# Side-chain replacements in a minibinder against Csx16

How can a small protein satisfy an exposed strand edge, cover a hydrophobic patch and accommodate the charges around it, all at once? That was the problem posed by this site on Csx16, a CRISPR-associated protein from Pseudomonadota. All structures and binding effects here were predicted, not measured.

Target sequence: MTTYFVTRHSGAVEWARRQGIAAEAVSHLDVETVKSGDTVLGTLPVNLVAEINRRGARYLHLRLDVPLQHRGQELTVEDMETFGARFEEFEVKRIGQ

Starting binder: EFEEYYEFFNRFFGEIEEEEFEEALEDFEKYGEAIVFFGGEIYEIKPINGSFSSLMNFLMDFYDDYPDEYKKYGKPEFYFRKKKKKKKKQ

A model of the two together, with the target as the first chain:
Amino acid sequence: MTTYFVTRHSGAVEWARRQGIAAEAVSHLDVETVKSGDTVLGTLPVNLVAEINRRGARYLHLRLDVPLQHRGQELTVEDMETFGARFEEFEVKRIGQ
Amino acid sequence: EFEEYYEFFNRFFGEIEEEEFEEALEDFEKYGEAIVFFGGEIYEIKPINGSFSSLMNFLMDFYDDYPDEYKKYGKPEFYFRKKKKKKKKQ
């Protein structure tokens, strides 16, 4: 069982390390490597989350309470703490073929 | 906050009246899922122990963090639906 932390923010990677989260940090997820029982952390688009869940893995979304004017900007470790970083689980299913 | 979510939704996902958005929020709070059309596919999104704010944050992060997916697949379209029939609250 592997935990992946998919993020392009270096501040998020350092924050996760400080939290003691045992995860493999990657900037790009090769979804074909995901196995049943794995966990994926990140801020991934709906189509990838659906594929992660279809493969039997859990997806936990990195939640931050970011002010709207700050969205899209680089996040420091301090920003992660200030904005209350935590994880929220989602299940996503592709409907039909 | 509600106003931020309303402004985000109205700006990016289509015109909606404030009263309709409030009703959609209430329905989502009761039933816990949303439908998204993206890249020619249909997805059912369910925050496991989250709320409407959890869903809105997920969607806002998608817009912020994956702008190339927007360019590749076009703008996602969102709407909310009532709870599935197999589990109804009396």

The 90-residue binder paired its second strand with target residues Glu89 to Ile95 and laid its third helix alongside. It served as the current lead until a variant outperformed it.

## E44F, S54D and D64N

Together, these replacements left predicted binding about the same. Binder strand position 44 kept its backbone hydrogen bond to target Lys93. In the third helix, Asp54 gained a salt bridge to target Arg63 but sat near the like-charged Glu88, while Asn64 gave up the salt bridge to target Arg71. These effects may have offset one another.

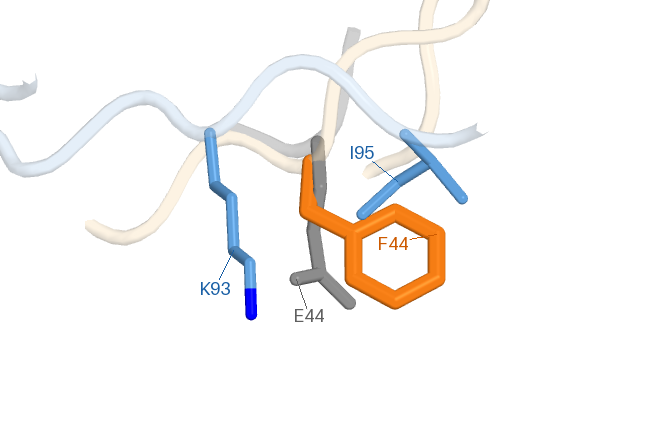
E44F beside target Lys93 and Ile95, with the old side chain gray, the new one orange and target residues blue. Throughout, dashed lines are the polar contacts of just the one model drawn; the description keeps to bonds found in a majority of the models.

## E41M and Y66H

The model found little difference with this pair. Binder Met41 still lay against target Arg94, without glutamate's salt bridge. In the loop after the third helix, His66 retained contact with target Leu44 and Pro45 and added a hydrogen bond to the Thr43 backbone.

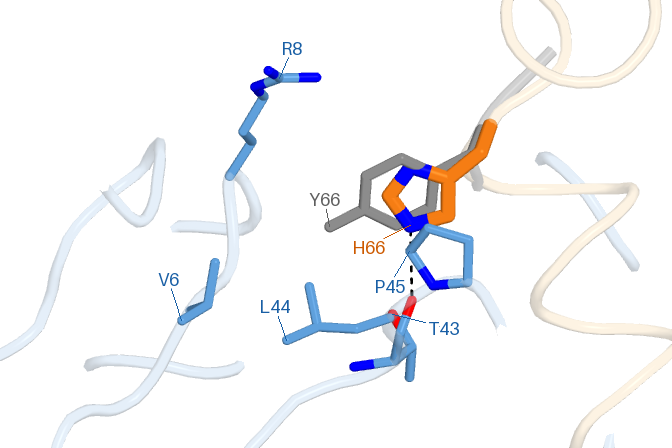
Y66H near target Thr43, Leu44 and Pro45.

## K46W, P47E and F58W

A large predicted loss followed. Binder strand positions 46 and 47 kept their contacts. Helix residue Trp58 occupied phenylalanine's site among target Val46, Val49, Tyr59, His61 and Phe90, adding a hydrogen bond to the Leu44 backbone. However, binder Ile45 lost contact with target Val46. The larger ring may have crowded the site, though it was not tested alone.

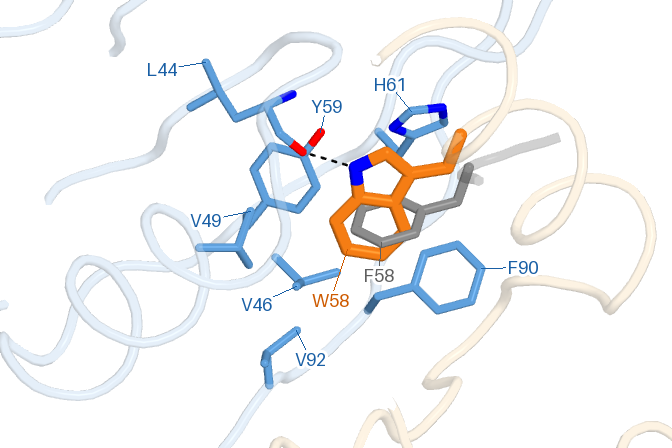
F58W among target Leu44, Val46, Val49, Tyr59, His61 and Phe90.

## E4N, I45L and K46Q

Predicted binding barely moved. In the binder's first helix, Asn4 let go of target Leu68. On the strand, Leu45 still touched target Phe90 and Val92 but no longer Val46, and Gln46 preserved the backbone bond to target Glu91. The pairing apparently tolerated these conservative replacements.

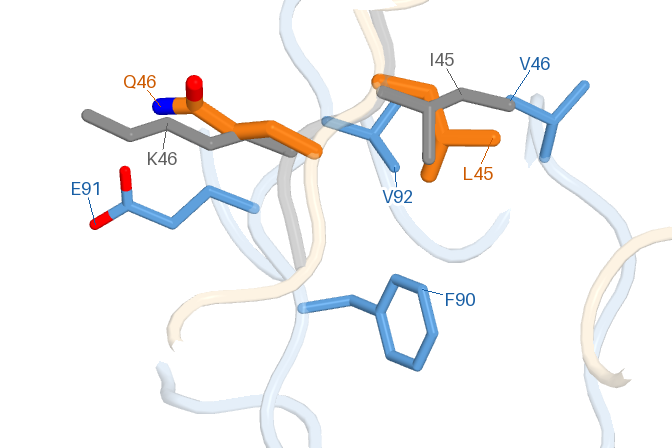
I45L and K46Q beside target Val46, Phe90, Glu91 and Val92.

## K46L and Y66F

This variant was far less likely to bind, by the model, which could not place it reliably. Binder Lys46 had bonded to target Glu91 through its backbone, and Tyr66 had covered target Leu44 and Pro45. Those contacts did not explain the loss.

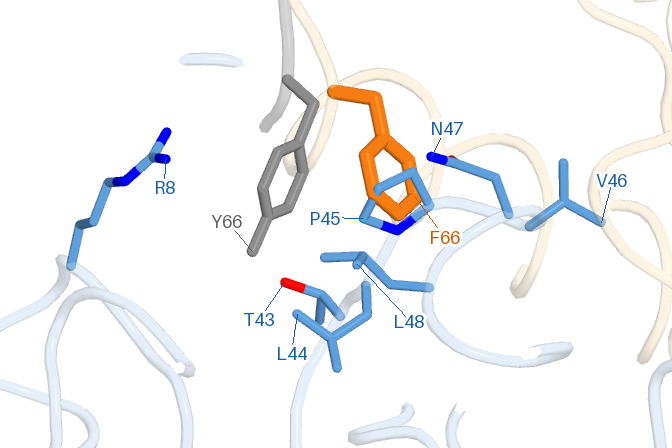
Y66F overlaid on the earlier design's pose, near target Arg8, Leu44 and Pro45.

## S53A, D61E and D64E

These third-helix replacements were expected neither to help nor to hurt. Binder Ala53 could not hydrogen-bond to target Arg63, but Ser54 took up that role. Binder Glu61 kept its hydrogen bond to target His61 and lost its salt bridge to Arg71, which binder Glu64 still engaged. Neighboring polar groups seemed able to cover for one another.

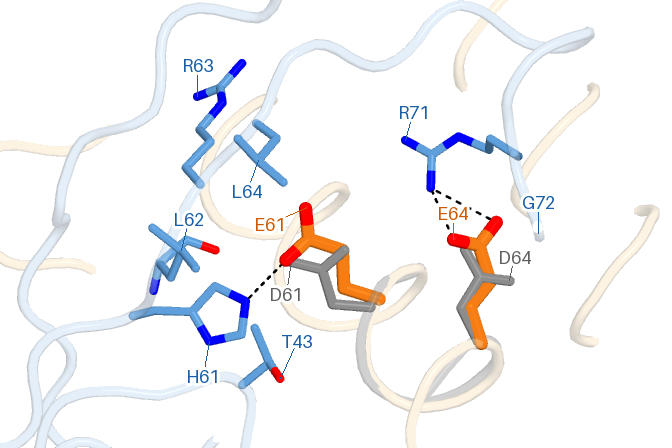
D61E and D64E near target Thr43, His61 and Arg71.

## K46Y, I48M and F58T

Predicted binding was weaker. Binder Tyr46 added contacts with target Glu91 and Lys93, but loop residue Met48 lost isoleucine's contacts with target Phe90 and Glu91. Small, polar Thr58 reached only His61 and Phe90 in the target's hydrophobic patch. Poorer coverage of that patch was a plausible cause.

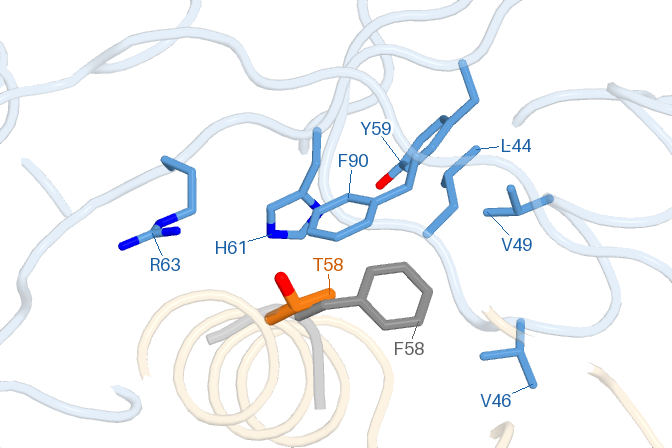
F58T facing target Val46, Val49, Tyr59, His61 and Phe90.

## F38W and D61E

No clear predicted gain or loss emerged. On the binder's first strand, Trp38 extended the contact with target Val46 to Asn47. Binder Glu61 this time held the salt bridge to target Arg71 and lost the hydrogen bond to His61. Neither acid length showed an advantage.

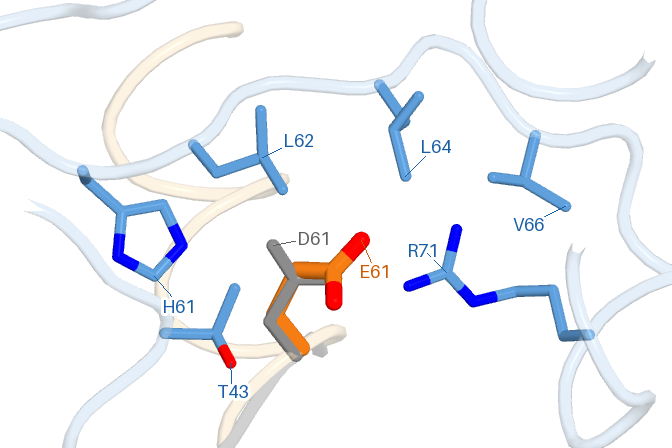
D61E near target Thr43, His61 and Arg71.

## E44F, P47V and D65S

By the model, this variant was about as likely to bind as the current lead. Binder Phe44 kept the strand pairing, and Val47 took over proline's contact with target Phe90. At the helix end, Ser65 lost aspartate's hydrogen bonds to target Arg8 and Thr43, which seemed dispensable in this combination.

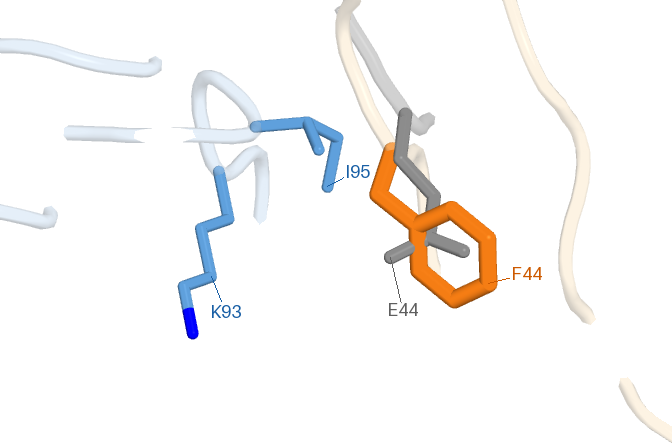
E44F next to target Lys93 and Ile95.

## K46F and N57Y

This pair was expected to hurt greatly, and no dependable complex was obtained. Binder helix residue Asn57 had rested against target Arg63 and hydrogen-bonded to the Leu64 backbone, where tyrosine may have been too bulky. Phe46 was equally suspect, since every variant with a hydrophobic or aromatic replacement there fared worse, though always alongside other changes.

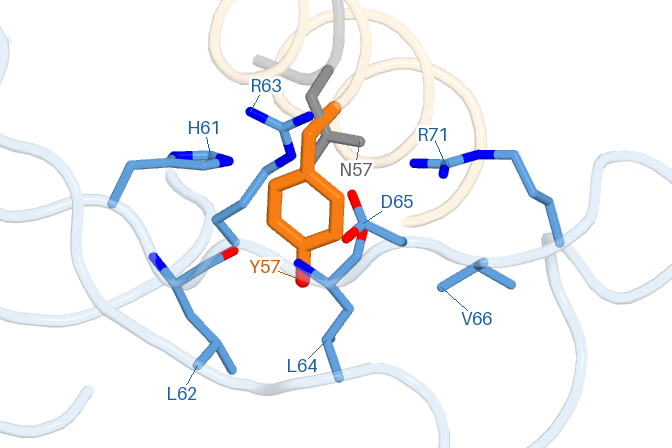
N57Y overlaid on the earlier design's pose, near target Arg63 and Leu64.

## Y5V, Y43R and D64E

Predicted binding was much weaker, with the binder's placement uncertain. Binder Tyr5 had only grazed the target, and D64E had been tolerated earlier. Suspicion therefore fell on strand residue Tyr43, whose ring had spanned target Val46, Asn47, Ala50, Val92 and Arg94. Arginine would have brought positive charge to a largely nonpolar surface beside another arginine.

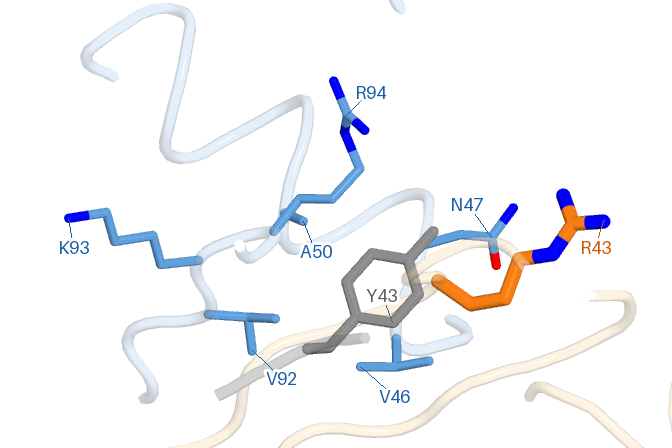
Y43R overlaid on the earlier design's pose, near target Val46, Ala50, Val92 and Arg94.

## F58D, F62D and D64E

The result was a predicted loss, and the binder shifted on the target. Binder Asp58 touched only target His61, forming a hydrogen bond. Asp62 abandoned target Pro45, and Glu64 hardly reached target Arg71. New hydrogen bonds to target Glu88 and Glu89 apparently could not make up for replacing two hydrophobic rings with charges.

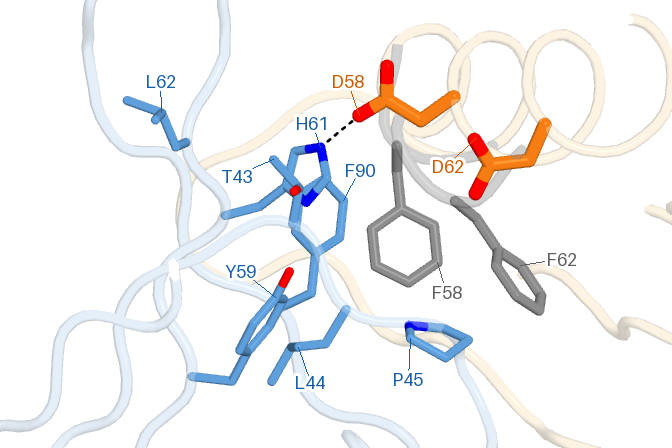
F58D and F62D near target Pro45, Tyr59, His61 and Phe90.

## I45R, L55F and Y66I

The model rated this variant far less likely to bind and gave it no trustworthy position. Binder Ile45 had nestled against target Val46, Phe90 and Val92, where burying arginine would probably be costly. Enlarging helix residue Leu55, which had only brushed target Phe90, or removing the ring at binder position 66 could also have contributed.

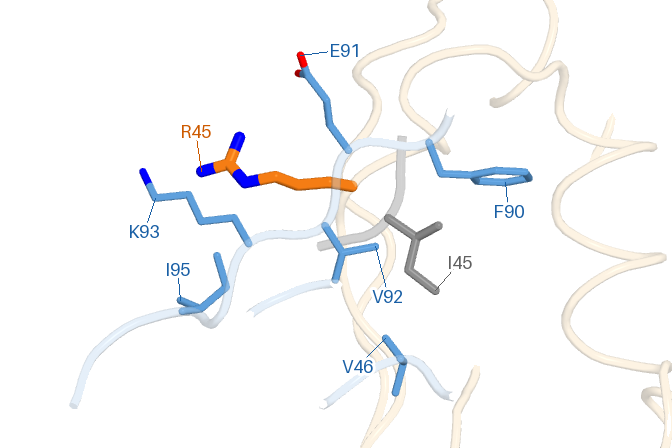
I45R overlaid on the earlier design's pose, near target Val46, Phe90 and Val92.

## E26K and Y66F

This pair brought a predicted gain and became the current lead. Position 26, in the binder's second helix, made no lasting target contact before or after. Binder Phe66 lay against target Arg8 instead of Leu44 and Pro45. Elsewhere, binder Phe8, Phe58 and Asp65 gained contacts with target Leu68, Val92 and His9, respectively. Either replacement could have been responsible, but the result suggested that Y66F alone had not caused the earlier loss with K46L.

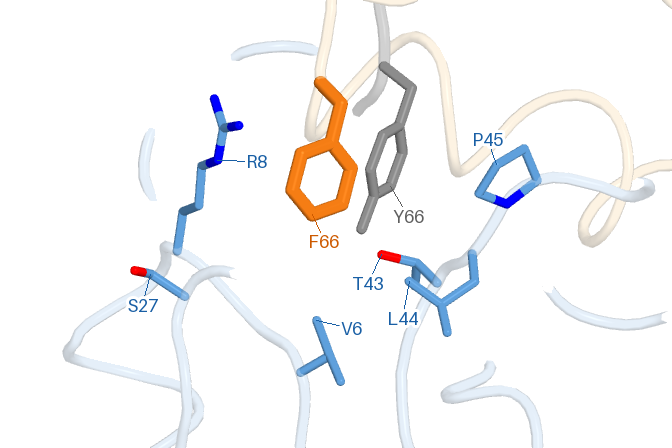
Y66F near target Arg8, Leu44 and Pro45.

## E41W, L55V and F58L

Predicted binding was stronger, and this variant became the current lead, retaining E26K and Y66F. Binder Trp41 gave up the salt bridge to target Arg94 but spread across Arg94, Gly96 and Gln97, and binder Ile42 gained a backbone bond to Gly96. Val55 remained marginal. Leu58 touched fewer residues than phenylalanine but still covered target Val46, His61 and Phe90. The extended strand pairing may have driven the gain, although no replacement was isolated.

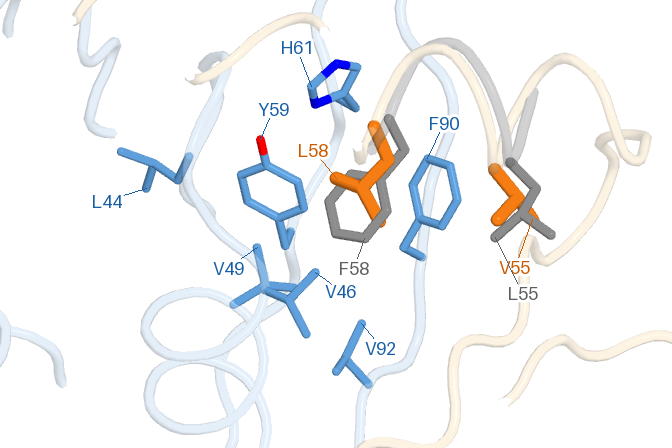
F58L and L55V near target Val46, His61 and Phe90.

## F8L and D65G

These replacements were expected to hurt and were not kept. In the binder's first helix, Leu8 scarcely reached target Leu68, which phenylalanine had contacted. Gly65 lost the hydrogen bonds to target His9 and Thr43. Because serine had been tolerated there in an earlier background, the lost ring or glycine's flexibility may have mattered more than those bonds.

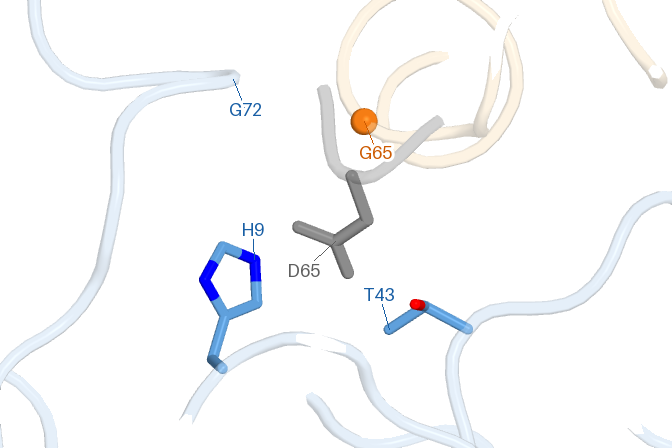
D65G near target His9, Thr43 and Gly72.

## The resulting design

The best design carried E26K, E41W, L55V, F58L and Y66F. Its interface was modelled with confidence, and its predicted binding was much stronger than at the start.

Final sequence: EFEEYYEFFNRFFGEIEEEEFEEALKDFEKYGEAIVFFGGWIYEIKPINGSFSSVMNLLMDFYDDFPDEYKKYGKPEFYFRKKKKKKKKQ

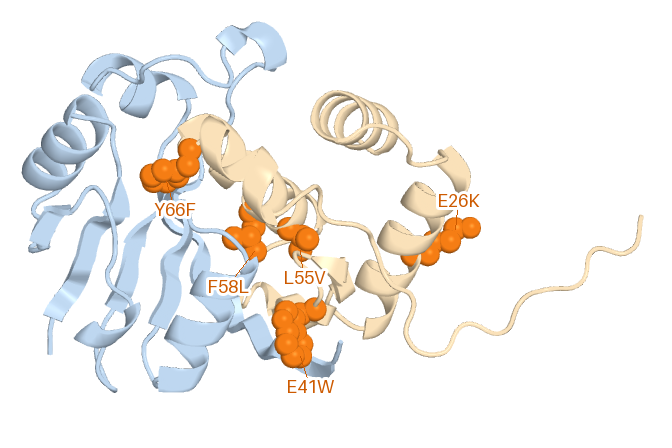
The final complex, with the target pale blue, the binder pale orange and side chains differing from the start as orange spheres.

## What the target wanted

With replacements always tested in groups, these preferences remained inferences. The predictions favored backbone pairing from binder positions 42, 44, 46 and 48 along target Glu89 to Gly96, with tryptophan at binder position 41. They favored covering the target's Val46, Phe90 and Val92 patch with an aromatic at binder position 43, an aliphatic residue at 45 and leucine or phenylalanine at 58. The best design also placed binder Phe8, Phe62 and Phe66 against target Leu68, Pro45 and Arg8, respectively.

At the polar rim, acids at binder positions 61 and 64 suited target His61 and Arg71, though individual salt bridges seemed expendable. The predictions disfavored variants with charges at binder positions 43, 45, 58 or 62, threonine or tryptophan at 58, a bulky ring at 57, or a hydrophobic or aromatic residue in place of lysine or glutamine at 46.